User: The target is a DUF4325 domain-containing protein from Bacteroidota, or possibly one domain of it. Where does this nanobody sit on it?

Target: MMRIEFSNIGKQLSTRVAGAAMRRQIIQGIEKNEKVVFDFSGVEIVSNSFADECFAKLMIHFDLPVVKEHTTFQNASPFIKTVIANSFKERL

Starting nanobody: QVQLVESGGALVQPGGSLRLSCAASGFTFGDSALRWYRQAPGKEREWVAGINGKRGDTSYEDSVEGRFTISRDDARNTVYLQMNSLKPEDTAVYYCTKLGRDPVTGKYQQYWGQGTQVTVSS

The predicted pose of the binder on its target:
């Protein structure tokens, strides 16, 4: 199991560079067939750009059911959940 | 049941081109994300390129972007990796891979082909 504490990046997750760097770590975890836990404690904002770059682009590397089976979101506000869900929808 | 068979690896000179093929069976090909990995001597396997099954979106590792192209032929259940402007550092065993659910056990696992050797040397 891999746990990612997004507050280590900051309270606002806003850049594609940070998103892409984190996506590469998530891919390595899923590749090893590990569960990846996304912990949003202390995170106030996730931009559309970060959500696309970090999360939605996982679908380039894995089928959506694989992503869903290997990832879990914790402590995300309803606002953050909506931003992330919309980023996935835009790539479906 | 899932089978991935790579072919097309060869010895080529620097600056040359090569096309790898990955013949796939045992799953719904058109909906599947598939990827190429490579492993150079003494190094870990590294991701090279990927293609999304549904949208056909592609992505590439930085060092190969602009030189390599991943594509697929749904009629032949085959994924290709066109490699241009080859360099000695591209020397590796190239693997086609998929993460999928084993229908017997119900568990996800990584499926790998046996690999095809690409050697870039004068």
């Amino acid at each position: 199991m891999m746990r990612i504490e997004f507050s280590n990046i900051g309270k606002q997750l806003s850049t594609r560079v940070a998103g892409a760097a984190m996506r590469r770590q998530i891919i390595q975890g899923i590749e090893k067939n590990e569960k990846v836990v996304f912990d949003f404690s202390g995170v106030e904002i996730v931009s559309n750009s970060f959500a696309d770059e970090c999360f939605a682009k996982l679908m380039i590397h894995f089928d959506l059911p694989v992503v869903k089976e290997h990832t879990t979101f914790q402590n995300a506000s309803p606002f953050i959940k909506t931003v992330i869900a919309n980023s996935f929808k835009e790539r479906l | 049941q899932v089978q991935l068979v790579e072919s097309g690896g060869a010895l080529v000179q620097p600056g040359g081109s090569l096309r790898l093929s990955c013949a796939a069976s045992g799953f719904t090909f058109g909906d599947s994300a598939l990827r190429w990995y490579r492993q150079a001597p003494g190094k870990e396997r590294e991701w090279v390129a990927g293609i999304n099954g549904k949208r056909g979106d592609t992505s590439y590792e930085d060092s190969v972007e602009g030189r390599f192209t991943i594509s697929r032929d749904d009629a032949r259940n085959t994924v290709y990796l066109q490699m241009n402007s080859l360099k000695p550092e591209d020397t590796a065993v190239y693997y086609c891979t998929k993460l999928g659910r084993d229908p017997v056990t119900g568990k996800y696992q990584q499926y790998w082909g046996q690999g095809t050797q690409v050697t870039v040397s004068s």

Reply: It lies across helices and adjoining loops, centered on target residues M59 to H70 and flanked by I30 to N33 and the C-terminal end. Numbering runs sequentially along each chain, without an antibody scheme. All structures and binding effects here are computed, and none is measured.

User: Binder A33, in CDR1, rests against target F62, and its backbone hydrogen-bonds to D63. Does A33→Y improve binding, or is it a liability?

Reply: It's a predicted liability. The mutant has no reliable placement, so its contacts are unknown, but the ring may be too bulky.

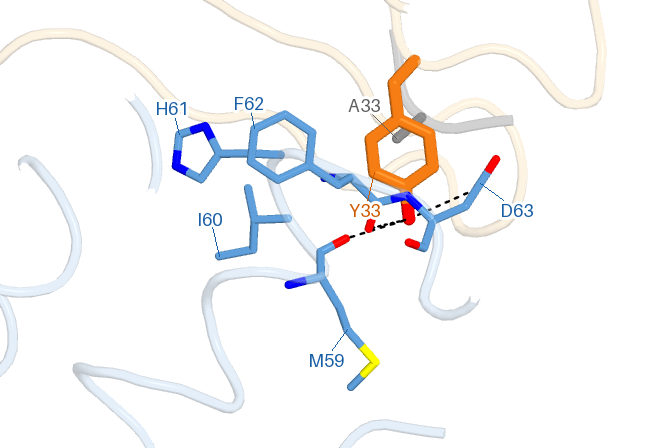
A33→Y beside target M59 to D63, with the old side chain gray, the new one orange and target residues blue. Only one of the repeated predictions is pictured each time, with dashes for its possible hydrogen bonds; only those that persist from model to model count as bonds in the text.

User: Binder R55, in CDR2, lies against target R91 despite their shared positive charge. Does binding survive R55→L intact?

Reply: No, it is predicted to weaken, and the binding geometry becomes uncertain. Arginine's reach and hydrogen-bonding ability may outweigh the repulsion.

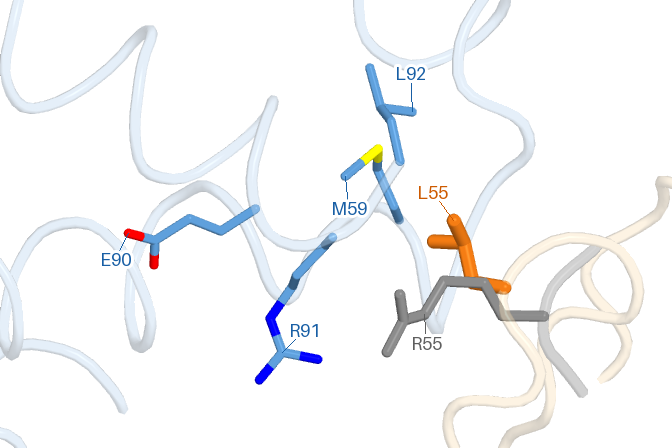
R55→L with target M59, E90, R91 and L92.

User: Binder Y108, in CDR3, covers target V66, E69 and H70, with a backbone hydrogen bond to N33. Y108→E: keep or toss?

Reply: Toss; modelled binding worsens. No dependable pose emerges, but glutamate plausibly sacrifices ring packing while bringing negative charge toward target E69.

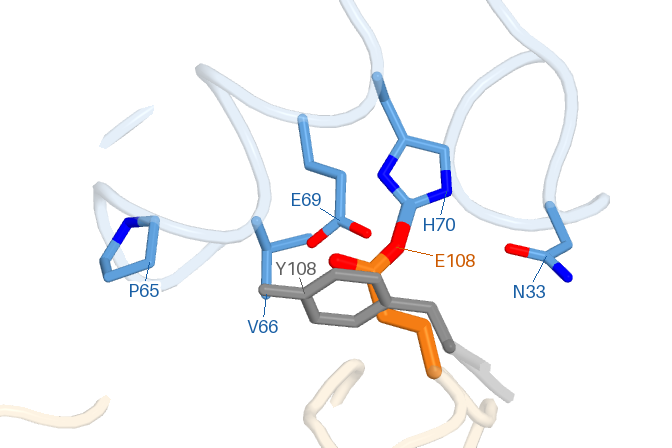
Y108→E with target N33, V66, E69 and H70.

User: Binder R101, in CDR3, only grazes target E69. Is R101→K a better binder, a worse one, or equivalent?

Reply: Equivalent, by prediction. Lysine makes no lasting contact, suggesting that the original touch matters little. The starting design remains the incumbent, the best so far.

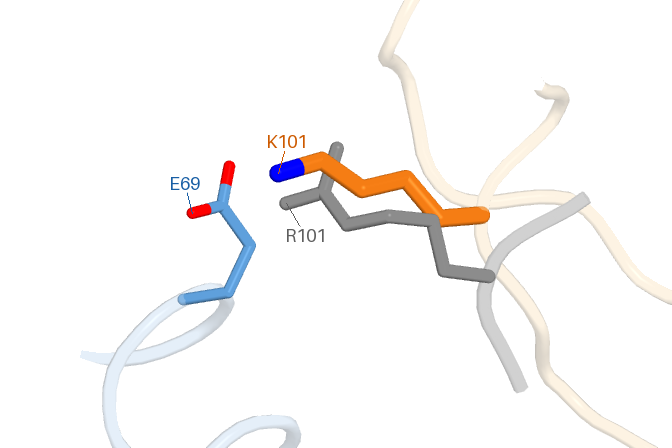
R101→K with target E69.

User: Back at binder A33, beside target F62 and D63, does the A33→N mutant gain or lose affinity?

Reply: It loses predicted affinity. Its placement is unresolved; a longer, polar side chain may be hard to bury against target F62.

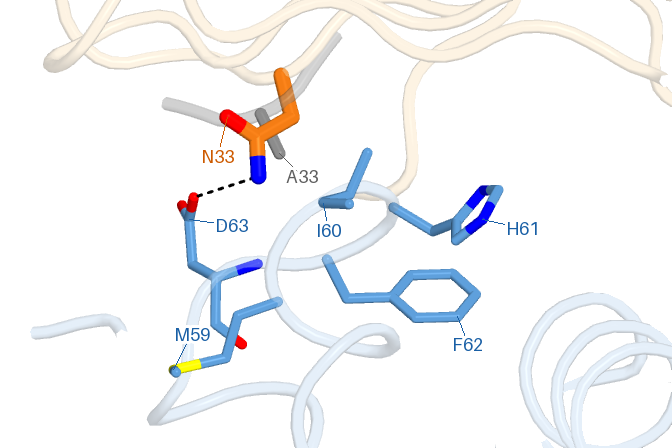
A33→N with target M59 to D63.

User: Binder L99, in CDR3, nestles among target I30, F62 and V66. Does L99→F help or hurt binding?

Reply: It improves predicted binding and becomes the incumbent. Phenylalanine keeps those contacts and reaches target E31, probably filling the hydrophobic patch more fully. Binder R55 also meets target L92, although binder Y37 loses its packing and N52 and Y108 each lose a hydrogen bond.

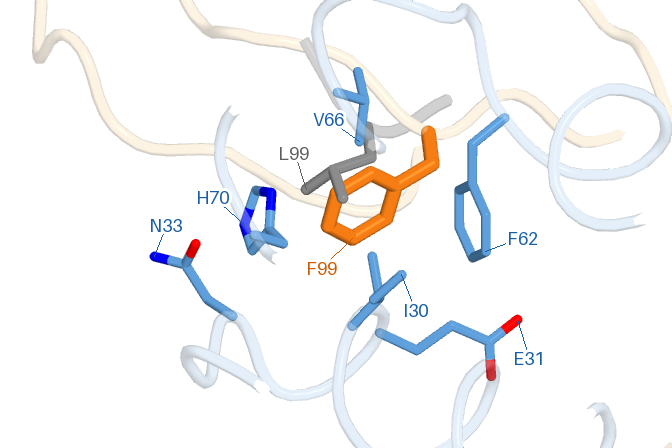
L99→F with target I30, E31, F62 and V66.

User: Binder D57, in CDR2, touches target I60 and forms a salt bridge with R91. Does binding survive D57→G intact?

Reply: No, computed binding weakens. Glycine hardly reaches target I60, and R91 loses both the salt bridge and its packing with binder R55. New hydrogen bonds from binder N52 and the G56 backbone apparently cannot compensate.

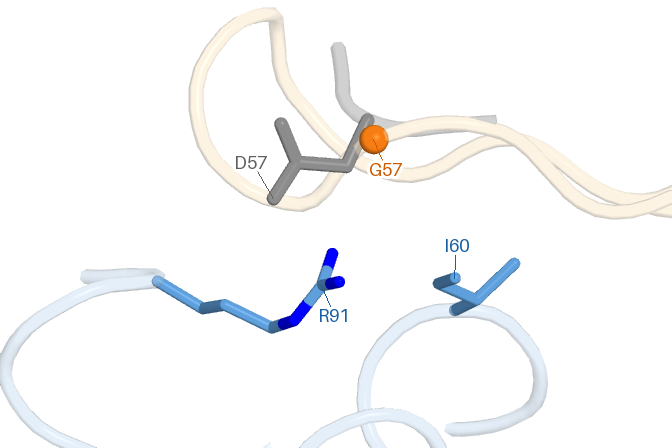
D57→G with target I60 and R91.

User: Binder Q110, in CDR3, brushes target E31. Keep or toss Q110→N?

Reply: Keep; predicted binding improves, so N110 joins the incumbent. The shorter amide still only brushes target E31, while binder Y108 regains its backbone hydrogen bond to target N33. The benefit may be indirect, since the local contact doesn't explain it.

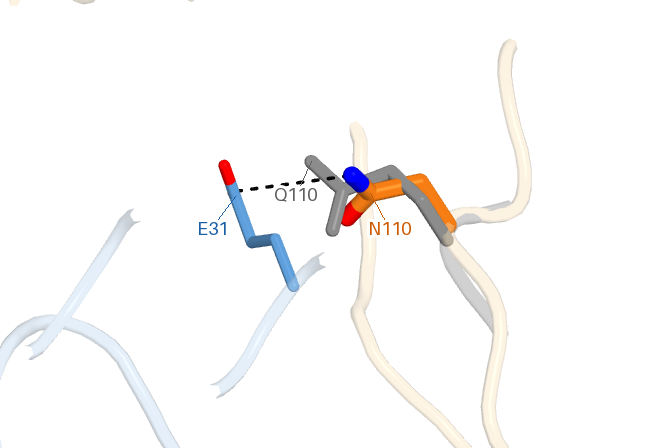
Q110→N with target E31.

User: Binder K54, in CDR2, makes marginal contact with target L92. Evaluate K54→Y: better, worse or equivalent?

Reply: A better binder in the model, and the new incumbent. Tyrosine lies against target M59, L64 and L92 and hydrogen-bonds to the L64 backbone. Binder R55 adds a bond to the target L92 backbone. A ring tipped with a hydroxyl seems well suited to nonpolar side chains beside an accessible backbone.

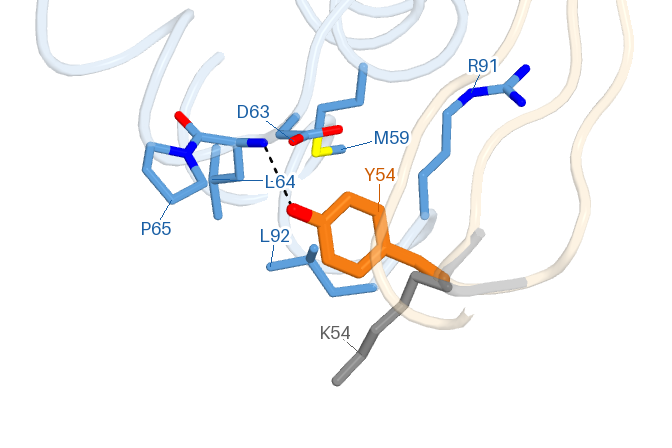
K54→Y with target M59, L64 and L92.

User: Binder A33 now touches target H61 as well as F62 and D63. Does A33→F gain or lose affinity?

Reply: It is predicted to lose a great deal. There is no trustworthy pose to inspect, but crowding is a likely cause, as with tyrosine here.

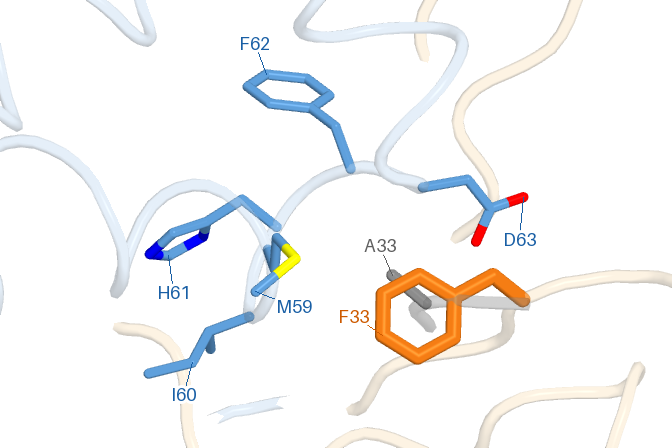
A33→F with target M59 to D63.

User: Binder R55 contacts target R91 and L92 and bonds to the E90 and L92 backbones. Binder Y108 covers target V66, E69 and H70, bonding to N33 and E69. Are R55→Y and Y108→V together an improvement or a liability?

Reply: A large predicted liability. Y55 holds only target L92, and V108 retains only its backbone bond to N33. Binder Y54 also loses target M59 and L64, though binder R101 gains a salt bridge to E69. Lost packing probably hurts, but neither substitution can be blamed alone.

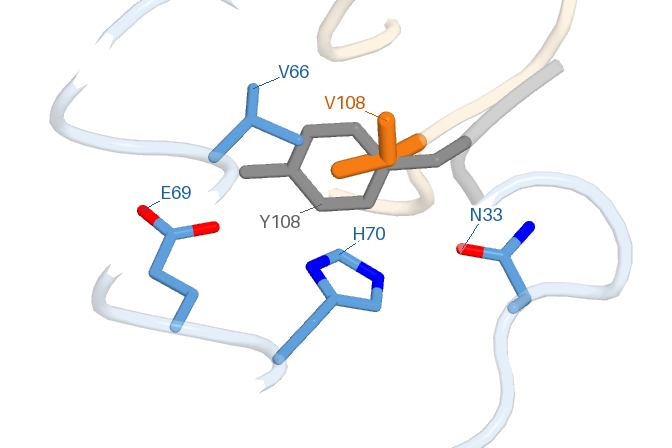
Y108→V with target N33, V66, E69 and H70.

User: Binder F99 sits against target I30, E31, F62 and V66. Does binding survive the reversal F99→L?

Reply: No, modelled binding weakens sharply. Leucine loses target E31, and binder Y108 loses its bond to target E69. Binder R35 and N110 gain contacts, but these seem a poor exchange for the ring's fuller fit.

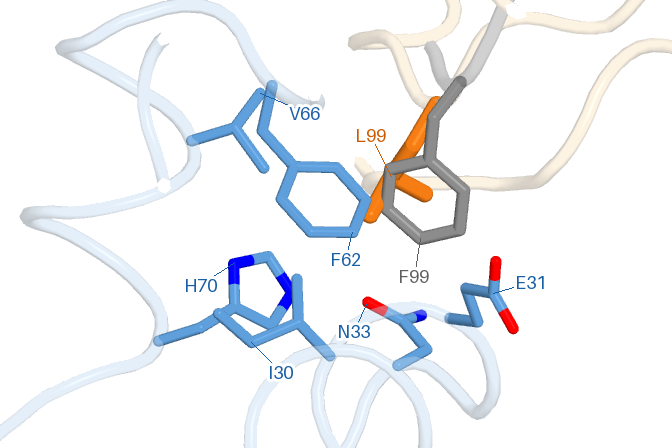
F99→L with target I30, E31, F62 and V66.

User: Binder I51, in CDR2, skims target I60. I51→L: keep or toss?

Reply: Either; predicted binding is about the same, and the incumbent retains I51. Leucine also skims target I60. Contacts gained by binder N52 and R55 may offset those lost by Y37 and D57.

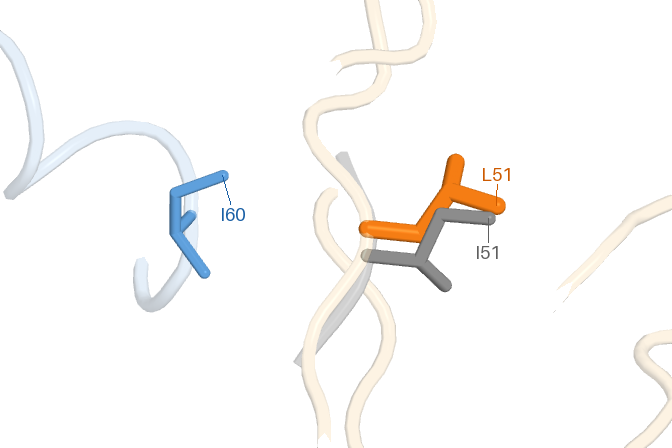
I51→L with target I60.

User: Binder N110 is just within reach of target E31. Is N110→D better, worse or equivalent?

Reply: A worse binder, by prediction. Aspartate puts negative charge near target E31, and binder Y108 loses its bond to target E69. Since the side chain's size hardly changes, repulsion is the likely cause.

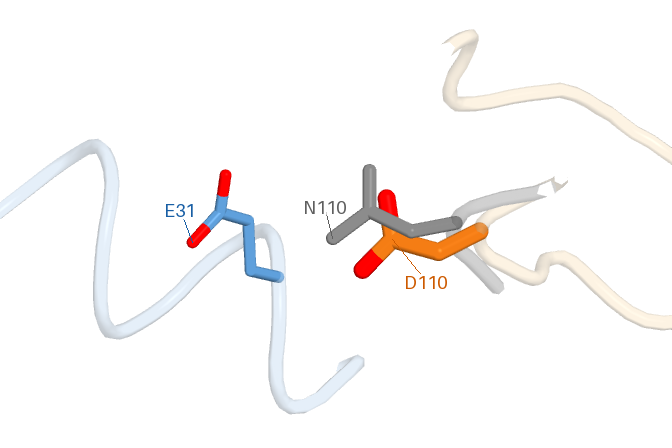
N110→D with target E31.

User: Binder A33 still meets target H61 and F62 and bonds to D63. Does A33→L gain or lose affinity?

Reply: Computed affinity falls steeply. Leucine touches target I60, H61 and F62, but the backbone bond to D63 disappears, and binder Y54 loses target M59 and L64. Despite new contacts from binder W47 and R101, leucine seems to wedge the surfaces apart.

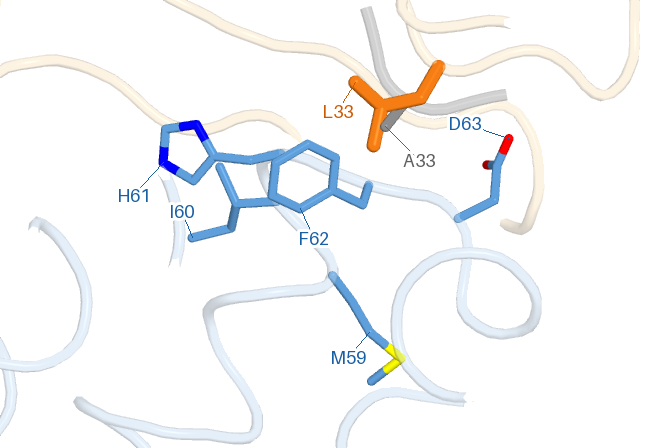
A33→L with target M59 to D63.

User: Take that same alanine along with binder S59, in CDR2, which touches target I60. Do A33→V and S59→T together improve binding or impair it?

Reply: They improve predicted binding, and both enter the incumbent. V33 contacts target I60, H61 and F62 while preserving the D63 bond. T59 contacts target I60 and H61, and binder N52 regains its bond to the target M59 backbone. These compact, branched side chains probably add packing without crowding, though their separate contributions are unknown.

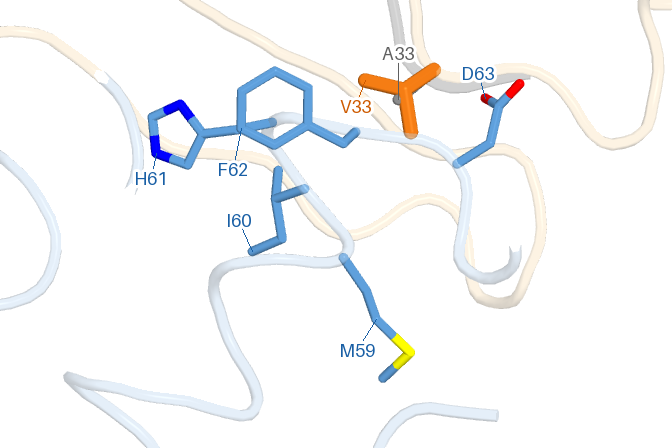
A33→V with target M59 to D63.

User: Binder V33 has those contacts, while binder Y54 touches target L64 and L92 and bonds to the L64 backbone. Does binding survive V33→A with Y54→R?

Reply: No, it is expected to weaken greatly. Alanine gives up target I60 and H61, and arginine merely grazes L92, although binder N52 picks up target I60. Thinner packing at both positions is the likely cause, in unknown proportions.

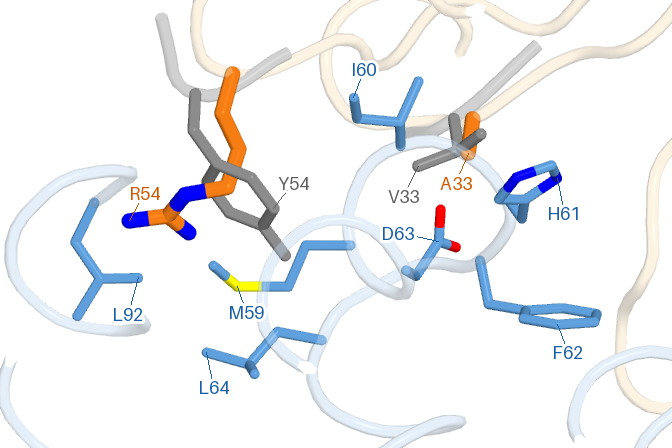
V33→A and Y54→R with target M59 to L64 and L92.

User: Which design comes out best overall?

Reply: The incumbent carrying A33→V, K54→Y, S59→T, L99→F and Q110→N. It is predicted to bind far better than the start, with a confidently modelled interface.

Its sequence: QVQLVESGGALVQPGGSLRLSCAASGFTFGDSVLRWYRQAPGKEREWVAGINGYRGDTTYEDSVEGRFTISRDDARNTVYLQMNSLKPEDTAVYYCTKFGRDPVTGKYQNYWGQGTQVTVSS

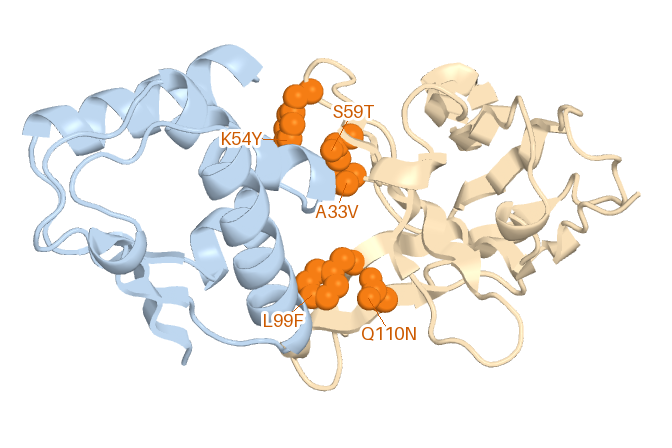
The whole final complex, with the target pale blue, the binder pale orange and side chains that differ from the start as orange spheres.

User: What does this target want from a binder?

Reply: The predictions favor aromatic side chains at three binder positions: F99 against target I30, F62 and V66; Y54 against target L64 and L92; and Y108 across target V66, E69 and H70. Along target I60 to F62, they favor the compact binder pair V33 and T59, with position 33's backbone bond to target D63 intact.

Around that packing, they favor binder D57 paired with target R91, R55 bonding to the target's C-terminal backbone, and a short, neutral amide at 110. Binder R35, Y37, W47, N52 and K98 also make contacts, including salt bridges from R35 to target E31 and K98 to target D63, but no mutant tests them.

Conservative substitutions at binder 51 and 101 look neutral. The predictions disfavor leucine, asparagine or aromatic rings at 33, acidic side chains at 108 or 110, and giving up the ring at 99, the arginine at 55 or the salt bridge at 57.